Client: The site on my target, a bacterial glyoxalase/bleomycin resistance protein/dioxygenase superfamily protein, mixes greasy side chains with histidines and charged groups. How does a minibinder cover the former without stranding the latter?

The target is MTDTPLFNRLDHIAIVVRDTDHALAFYRDQLGLPVVLSEEIPSGNVRLTHLDMGNVHLQLVQPLTDDHPLNAHLAQHGEGLHHLCFQTNDVAESLAELPTRGMRAKSETPHDAPRGRKAGFIDPETTRGVVWEMTGPM

The 64-residue starting binder is SKTPEETFEETKEAMVKRQEEKGASPELLELIRNLSPESLDQLWMNSYFFYGADPASLAALLRQ

The predicted pose of the binder on its target:
Amino acid sequence: MTDTPLFNRLDHIAIVVRDTDHALAFYRDQLGLPVVLSEEIPSGNVRLTHLDMGNVHLQLVQPLTDDHPLNAHLAQHGEGLHHLCFQTNDVAESLAELPTRGMRAKSETPHDAPRGRKAGFIDPETTRGVVWEMTGPM
Amino acid sequence: SKTPEETFEETKEAMVKRQEEKGASPELLELIRNLSPESLDQLWMNSYFFYGADPASLAALLRQ
């Protein structure tokens, strides 16, 4: 039994969009949220854009290729909320800890995140229907 | 404009083409063609793995 929290704090709430620049007319210009980063992540073929809400980021996720699985998401559900992401100190270590806490990793290994960080997903079947991501410096 | 069904099928066809270029077996291509919309949507959680994976590794993932 561990007494150490798996999560530090919420890092971002992810929103799938068809086109980041178009979406920024609403999120940045109408809502007044400043963009704090925008990066293309080649290994994931997405553009990730973070807007600062003071205590958490909104993350816009744009698929960049025609074979990207998020195209199916967009076709079925449209733009909108997709997942929550919390911070952890070590993504690979936290993914490996999941079974001892009754969960299962969806990602076998961490994937790339903005600013050289790492990230990974928890299998939503084991988190009561919510898609959870974690991110950290490693 | 394209319907959701057309986009779903086009996405799978692009995936099939990508895996054919990597030498994927007919069995793997059939696994991709049989993906449900929900299963295809969930693959983005493994997007780095999917884009970089060899065909055998992808087949193992899809059989889970």

Consultant: That depends on the position. Every structure and binding outcome here is computed, not measured. Each design is compared with the baseline, the best so far.

Client: Does threonine in place of the binder's Tyr48 improve or worsen binding?

Consultant: Neither; the prediction is neutral, so the baseline stays. Tyr48 only grazes the target's Ser43, His111 and Asp112, and threonine keeps no steady contact. Binder Gln42 gains a hydrogen bond to target Lys106.

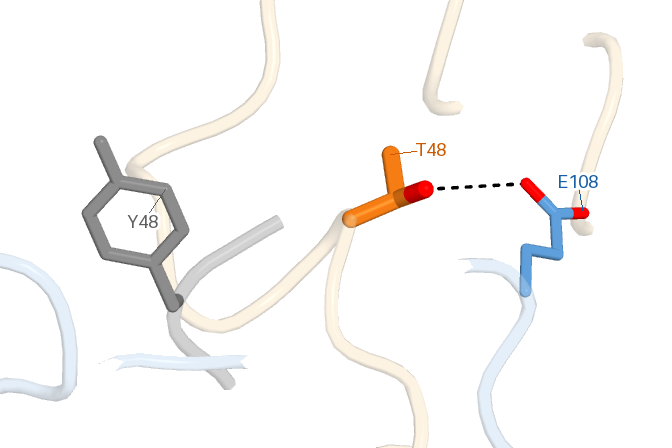
Threonine in place of Tyr48 near target Glu108, old binder overlaid on the new pose, with the old side chain gray, the new orange and target residues blue. Throughout, dashed lines are the polar contacts of just the one model drawn; the discussion ignores those that don't recur across predictions.

Client: Are proline in place of Glu38, methionine in place of Leu40 and tryptophan in place of Met45 worth making?

Consultant: Probably not; predicted binding falls, and the design cannot be placed reliably. Met45 lies against the target's Lys106, Phe121 and Pro124, where tryptophan may be too bulky, but no substitution is isolated.

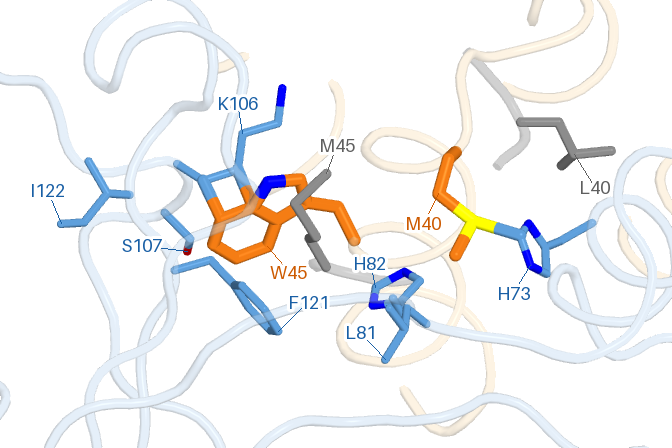
Tryptophan in place of Met45 and methionine in place of Leu40, with target His73, Lys106 and Phe121.

Client: With lysine in place of Arg18, methionine in place of Leu40 and isoleucine in place of Met45, binding stays about equal. True or false?

Consultant: True, as modelled; the baseline stays. Lysine skims target Asp67 as arginine did, and methionine keeps target Pro69 but loses Ala72. Isoleucine retains Met45's packing partners, though not its backbone hydrogen bond to target Ser107.

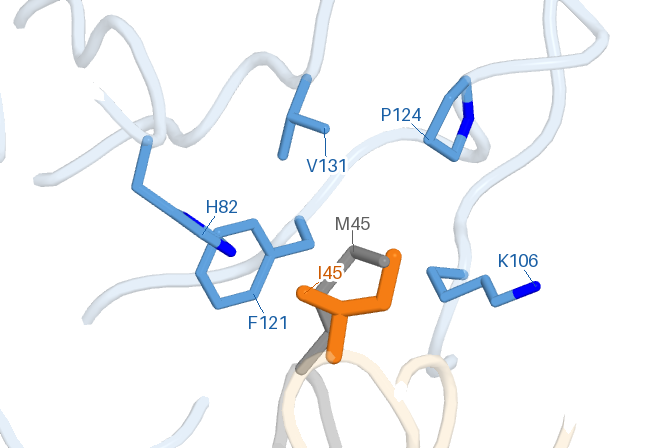
Isoleucine in place of Met45, with target Lys106, Phe121 and Pro124.

Client: Does glutamine in place of Leu40 improve affinity?

Consultant: No, predicted affinity drops, and the placement becomes uncertain. Leucine, in the binder's third helix, covers the target's Pro69 and Ala72. A polar amide presumably suits that nonpolar patch poorly.

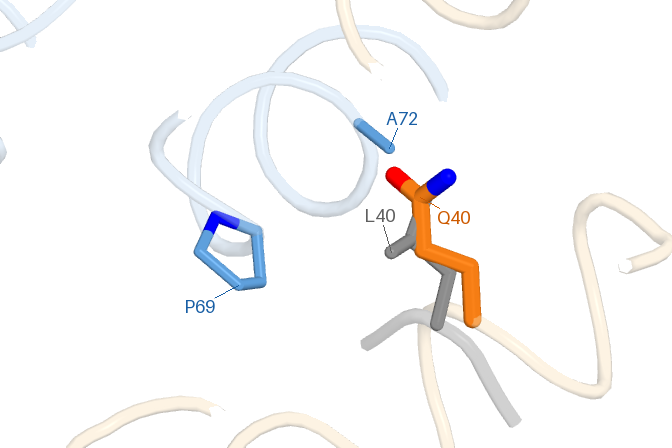
Glutamine in place of Leu40, with target Pro69 and Ala72.

Client: Would tyrosine in place of Phe49 bind better or worse?

Consultant: Better, by prediction, making it the baseline. In the binder's fourth helix, phenylalanine has no steady contact, while tyrosine brushes the target's Ser43 and Thr109. Its hydroxyl may suit these polar neighbours, but such faint contacts explain little.

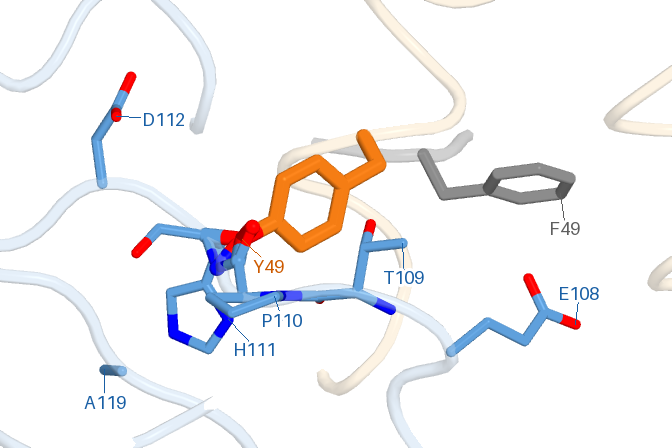
Tyrosine in place of Phe49, with target Glu108, Thr109 and His111.

Client: Does glutamate in place of Trp44 tighten the hold?

Consultant: Seemingly not; the predicted grip loosens greatly, with no dependable pose. Tryptophan nestles among the target's Val61, His68, Leu70, His82, His83 and Phe121. Glutamate probably leaves that pocket underfilled and brings charge against greasy walls.

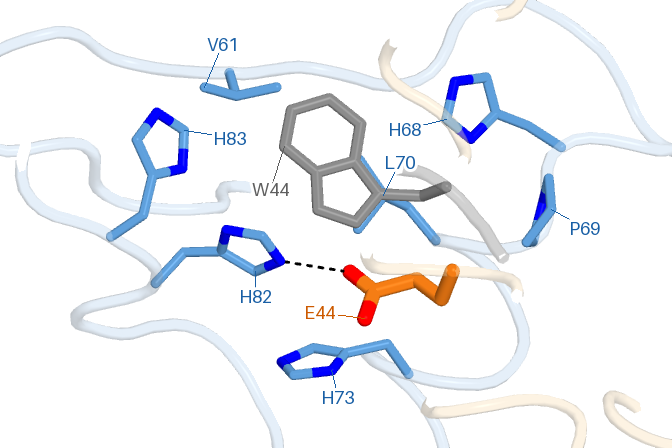
Glutamate in place of Trp44, with target Leu70, His82 and His83.

Client: Does valine in place of Arg18 help or hurt?

Consultant: It hurts badly in the prediction, leaving the pose unresolved. In this baseline, arginine reaches from the first helix to form a salt bridge with target Asp67. Valine lacks the length and charge, which lysine retained.

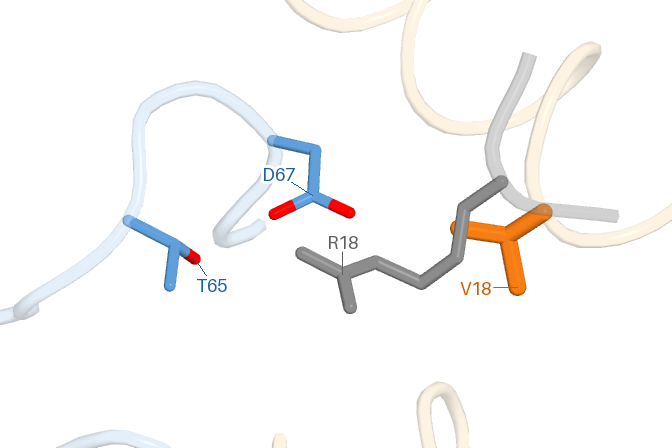
Valine in place of Arg18, with target Thr65 and Asp67.

Client: Are leucine in place of Asn46, asparagine in place of Tyr48 and proline in place of Tyr51 worthwhile?

Consultant: Probably not; weaker binding is predicted, without a trustworthy pose. Leucine cannot reproduce Asn46's side-chain hydrogen bonding to the backbone of target Lys106. Both tyrosines make only glancing contacts, but proline may distort the fourth helix. The blame cannot be apportioned.

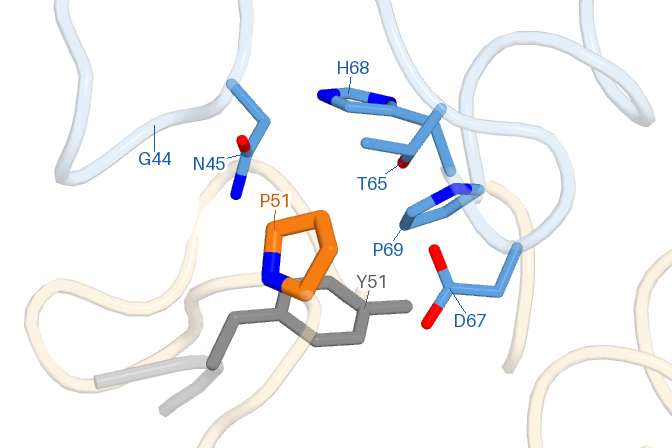
Proline in place of Tyr51, with target Asn45, Asp67 and His68.

Client: Proline in place of Glu38, alone, leaves binding about equal. True or false?

Consultant: False; it is predicted to bind worse. Only a faint contact with target Gln76 disappears, which hardly explains the drop.

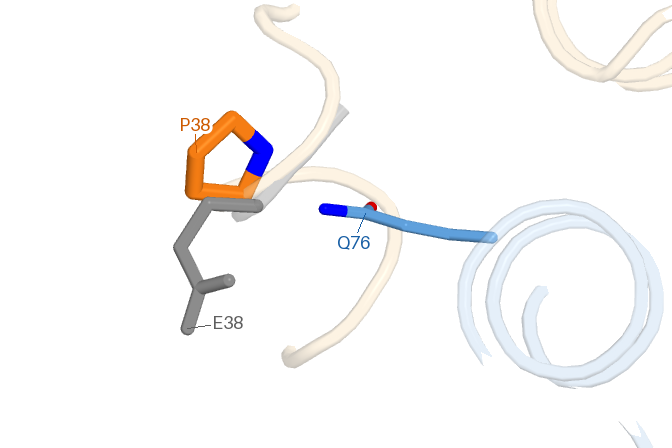
Proline in place of Glu38, with target Gln76.

Client: Does valine in place of Thr11 raise affinity?

Consultant: Yes, computed affinity improves, and this becomes the baseline. Valine keeps threonine's contact with target Asp67 and adds Asn71, while binder Pro4 gains target Gln76. Exchanging a hydroxyl for a methyl may seat the first helix more snugly.

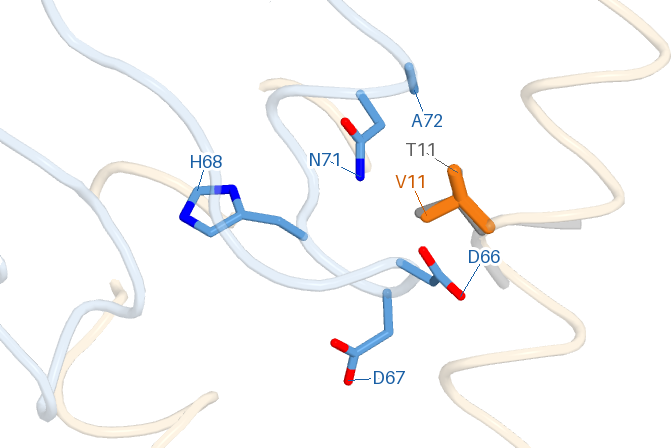
Valine in place of Thr11, with target Asp67 and Asn71.

Client: Better or worse with glutamine in place of Pro4, lysine in place of Met15 and tyrosine in place of Met45?

Consultant: Far worse, the prediction says, with no credible placement. Pro4 rests on target Ala75 and Gln76, and Met15 on target Asp67. Tyrosine might force a hydroxyl into the nonpolar space by target Phe121, though any of the substitutions could be responsible.

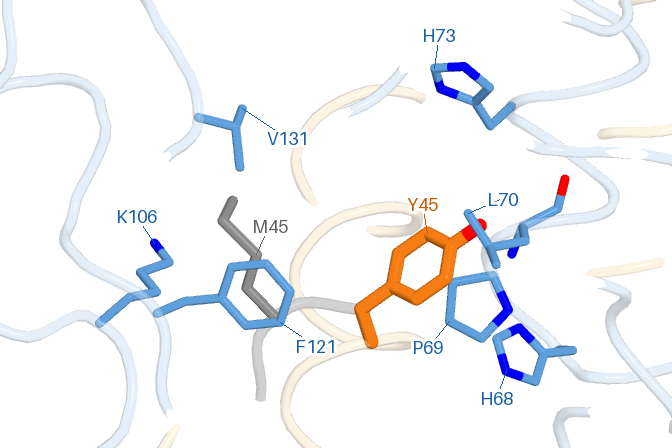
Tyrosine in place of Met45, overlaid on the earlier design's pose, with target Lys106, Phe121 and Val131.

Client: Does valine in place of Leu43 hold on more tightly?

Consultant: Seemingly not; the modelled grip is much looser. Leucine reaches target Pro69, and valine appears too short. Binder Leu40 also loses target Ala72, and Met45 its backbone hydrogen bond to target Ser107, suggesting that Leu43 steadies its helix against the site.

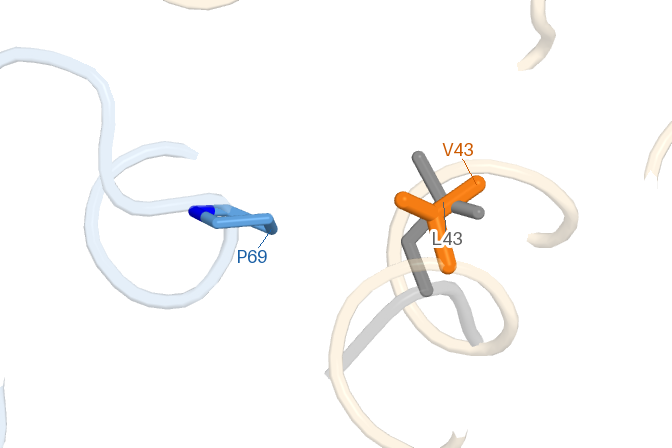
Valine in place of Leu43, with target Pro69.

Client: Do valine in place of Thr7, glutamate in place of Asp41 and phenylalanine in place of Met45 improve or worsen binding?

Consultant: They improve predicted binding and enter the baseline together. Valine adds target Asn71 to Ala75. The longer glutamate hydrogen-bonds to target His77 instead of His73. Phenylalanine keeps the target's Lys106 and Phe121, trading Pro124 and the Ser107 bond for Val131. None earns individual credit.

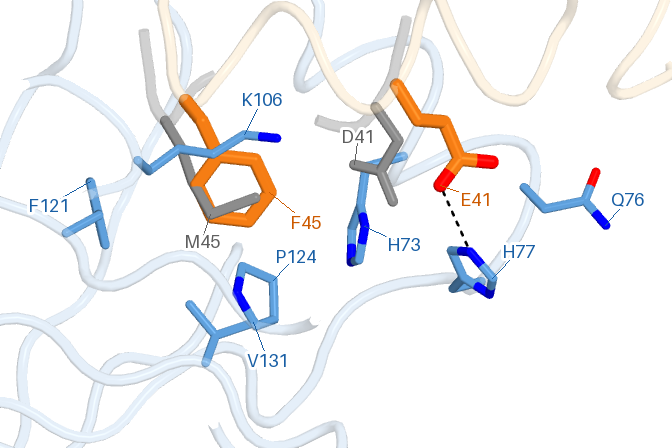
Phenylalanine in place of Met45 and glutamate in place of Asp41, with target His73, His77, Phe121 and Val131.

Client: What about tyrosine in place of Leu40, lysine in place of Gln42 and glutamine in place of Phe50?

Consultant: A gain is predicted, so all are carried forward. Tyrosine covers the target's Pro69 and Ala72 and hydrogen-bonds to the Asp67 backbone. Lysine swaps a hydrogen bond to target Lys106 for a salt bridge with Glu125. Glutamine meets target His111, where phenylalanine had no steady partner. Each plausibly contributes.

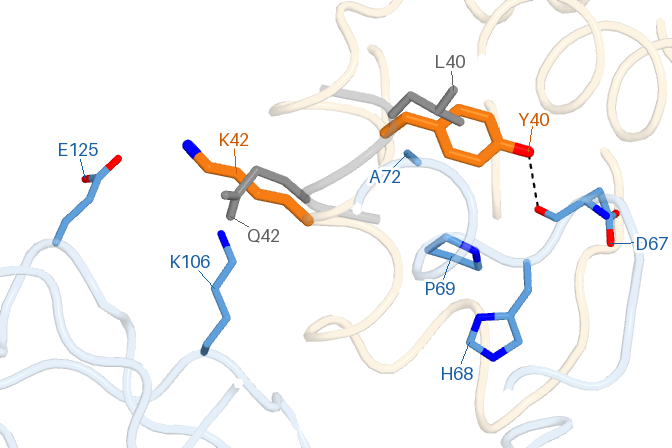
Tyrosine in place of Leu40 and lysine in place of Gln42, with target Asp67, Pro69 and Glu125.

Client: Leucine in place of Phe8, alanine in place of Leu35 and isoleucine in place of Pro37 make little difference. True or false?

Consultant: False; computed binding is far worse. Leucine scarcely reaches target Ala72, which phenylalanine covered. Isoleucine keeps proline's contact with target Gln76, and position 35 stays off the interface. Binder Tyr40 loses its hydrogen bond, and Met15 its contact with target Asp67.

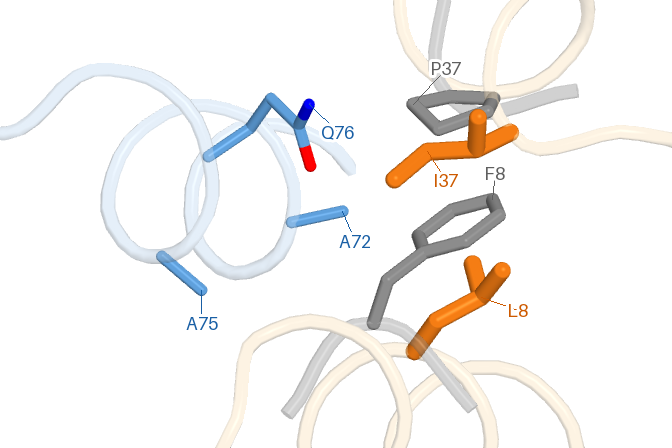
Isoleucine in place of Pro37 and leucine in place of Phe8, with target Ala72 and Gln76.

Client: Does affinity improve with leucine in place of Phe8, asparagine in place of Ser36 and isoleucine in place of Pro37?

Consultant: No, predicted affinity drops sharply. Position 36 has no steady contact either way. Leucine loses target Ala72, although isoleucine gains it, and binder Met15 again leaves target Asp67. The shared substitutions at 8 and 37 are the likely cause, but cannot be separated.

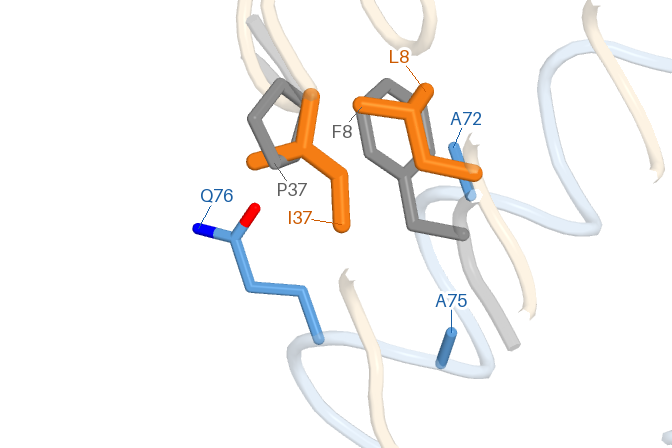
Isoleucine in place of Pro37 and leucine in place of Phe8, with target Ala72, Ala75 and Gln76.

Client: Better or worse with phenylalanine in place of Tyr40, histidine in place of Ser47 and leucine in place of Gln50?

Consultant: Far worse in the model, and the binder shifts. Phenylalanine lacks the hydroxyl that bonds to target Asp67's backbone. Histidine gives up serine's bond to target Glu108's backbone and leans on His68, while leucine loses target His111. These polar contacts may jointly fix the pose.

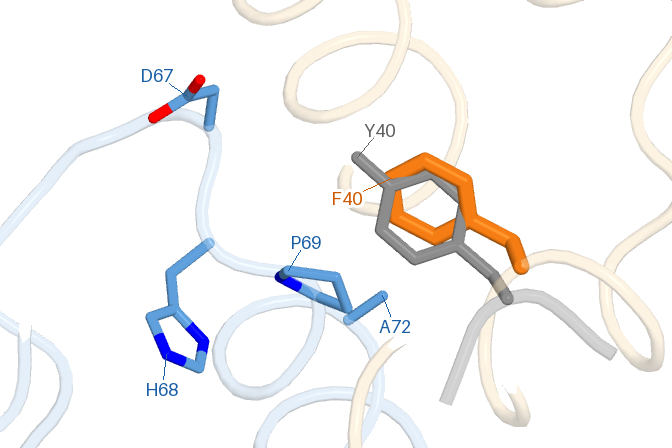
Phenylalanine in place of Tyr40, with target Asp67, Pro69 and Ala72.

Client: Which design comes out best?

Consultant: The one combining Val7, Val11, Tyr40, Glu41, Lys42, Phe45, Tyr49 and Gln50. It is predicted to bind far better than the start, with a confidently modelled interface.

Its sequence is SKTPEEVFEEVKEAMVKRQEEKGASPELLELIRNLSPESYEKLWFNSYYQYGADPASLAALLRQ

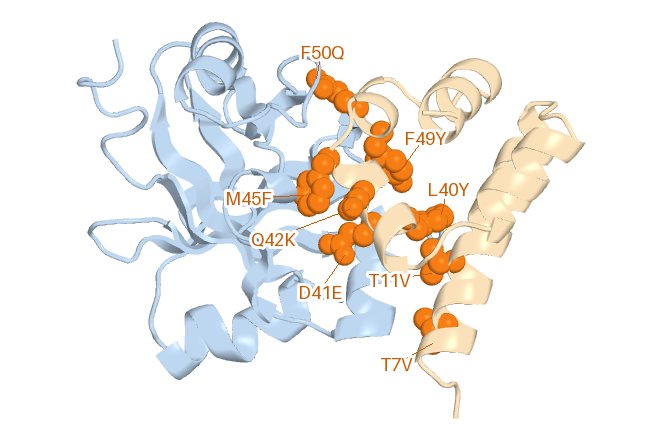
The final complex, target pale blue and binder pale orange, with side chains that differ from the start as orange spheres.

Client: So what does this target want?

Consultant: The predictions favor a hydrophobic core on the binder: Trp44 against the target's Leu70 and Phe121, Leu43 on Pro69, and Phe45 beside Val131. The binder's Val11 and Tyr49 each help alone.

Around that core, they favor polar partners: binder Arg18 and Tyr40 for target Asp67, Glu41 for target His73 and His82, and Lys42 for target Glu125. Evidence for all but Arg18 comes from combined substitutions, as does the case for keeping Phe8, Pro37, Ser47 and Gln50.

They argue against glutamate at 44, glutamine at 40, proline at 38, and shortening Arg18 or Leu43 to valine.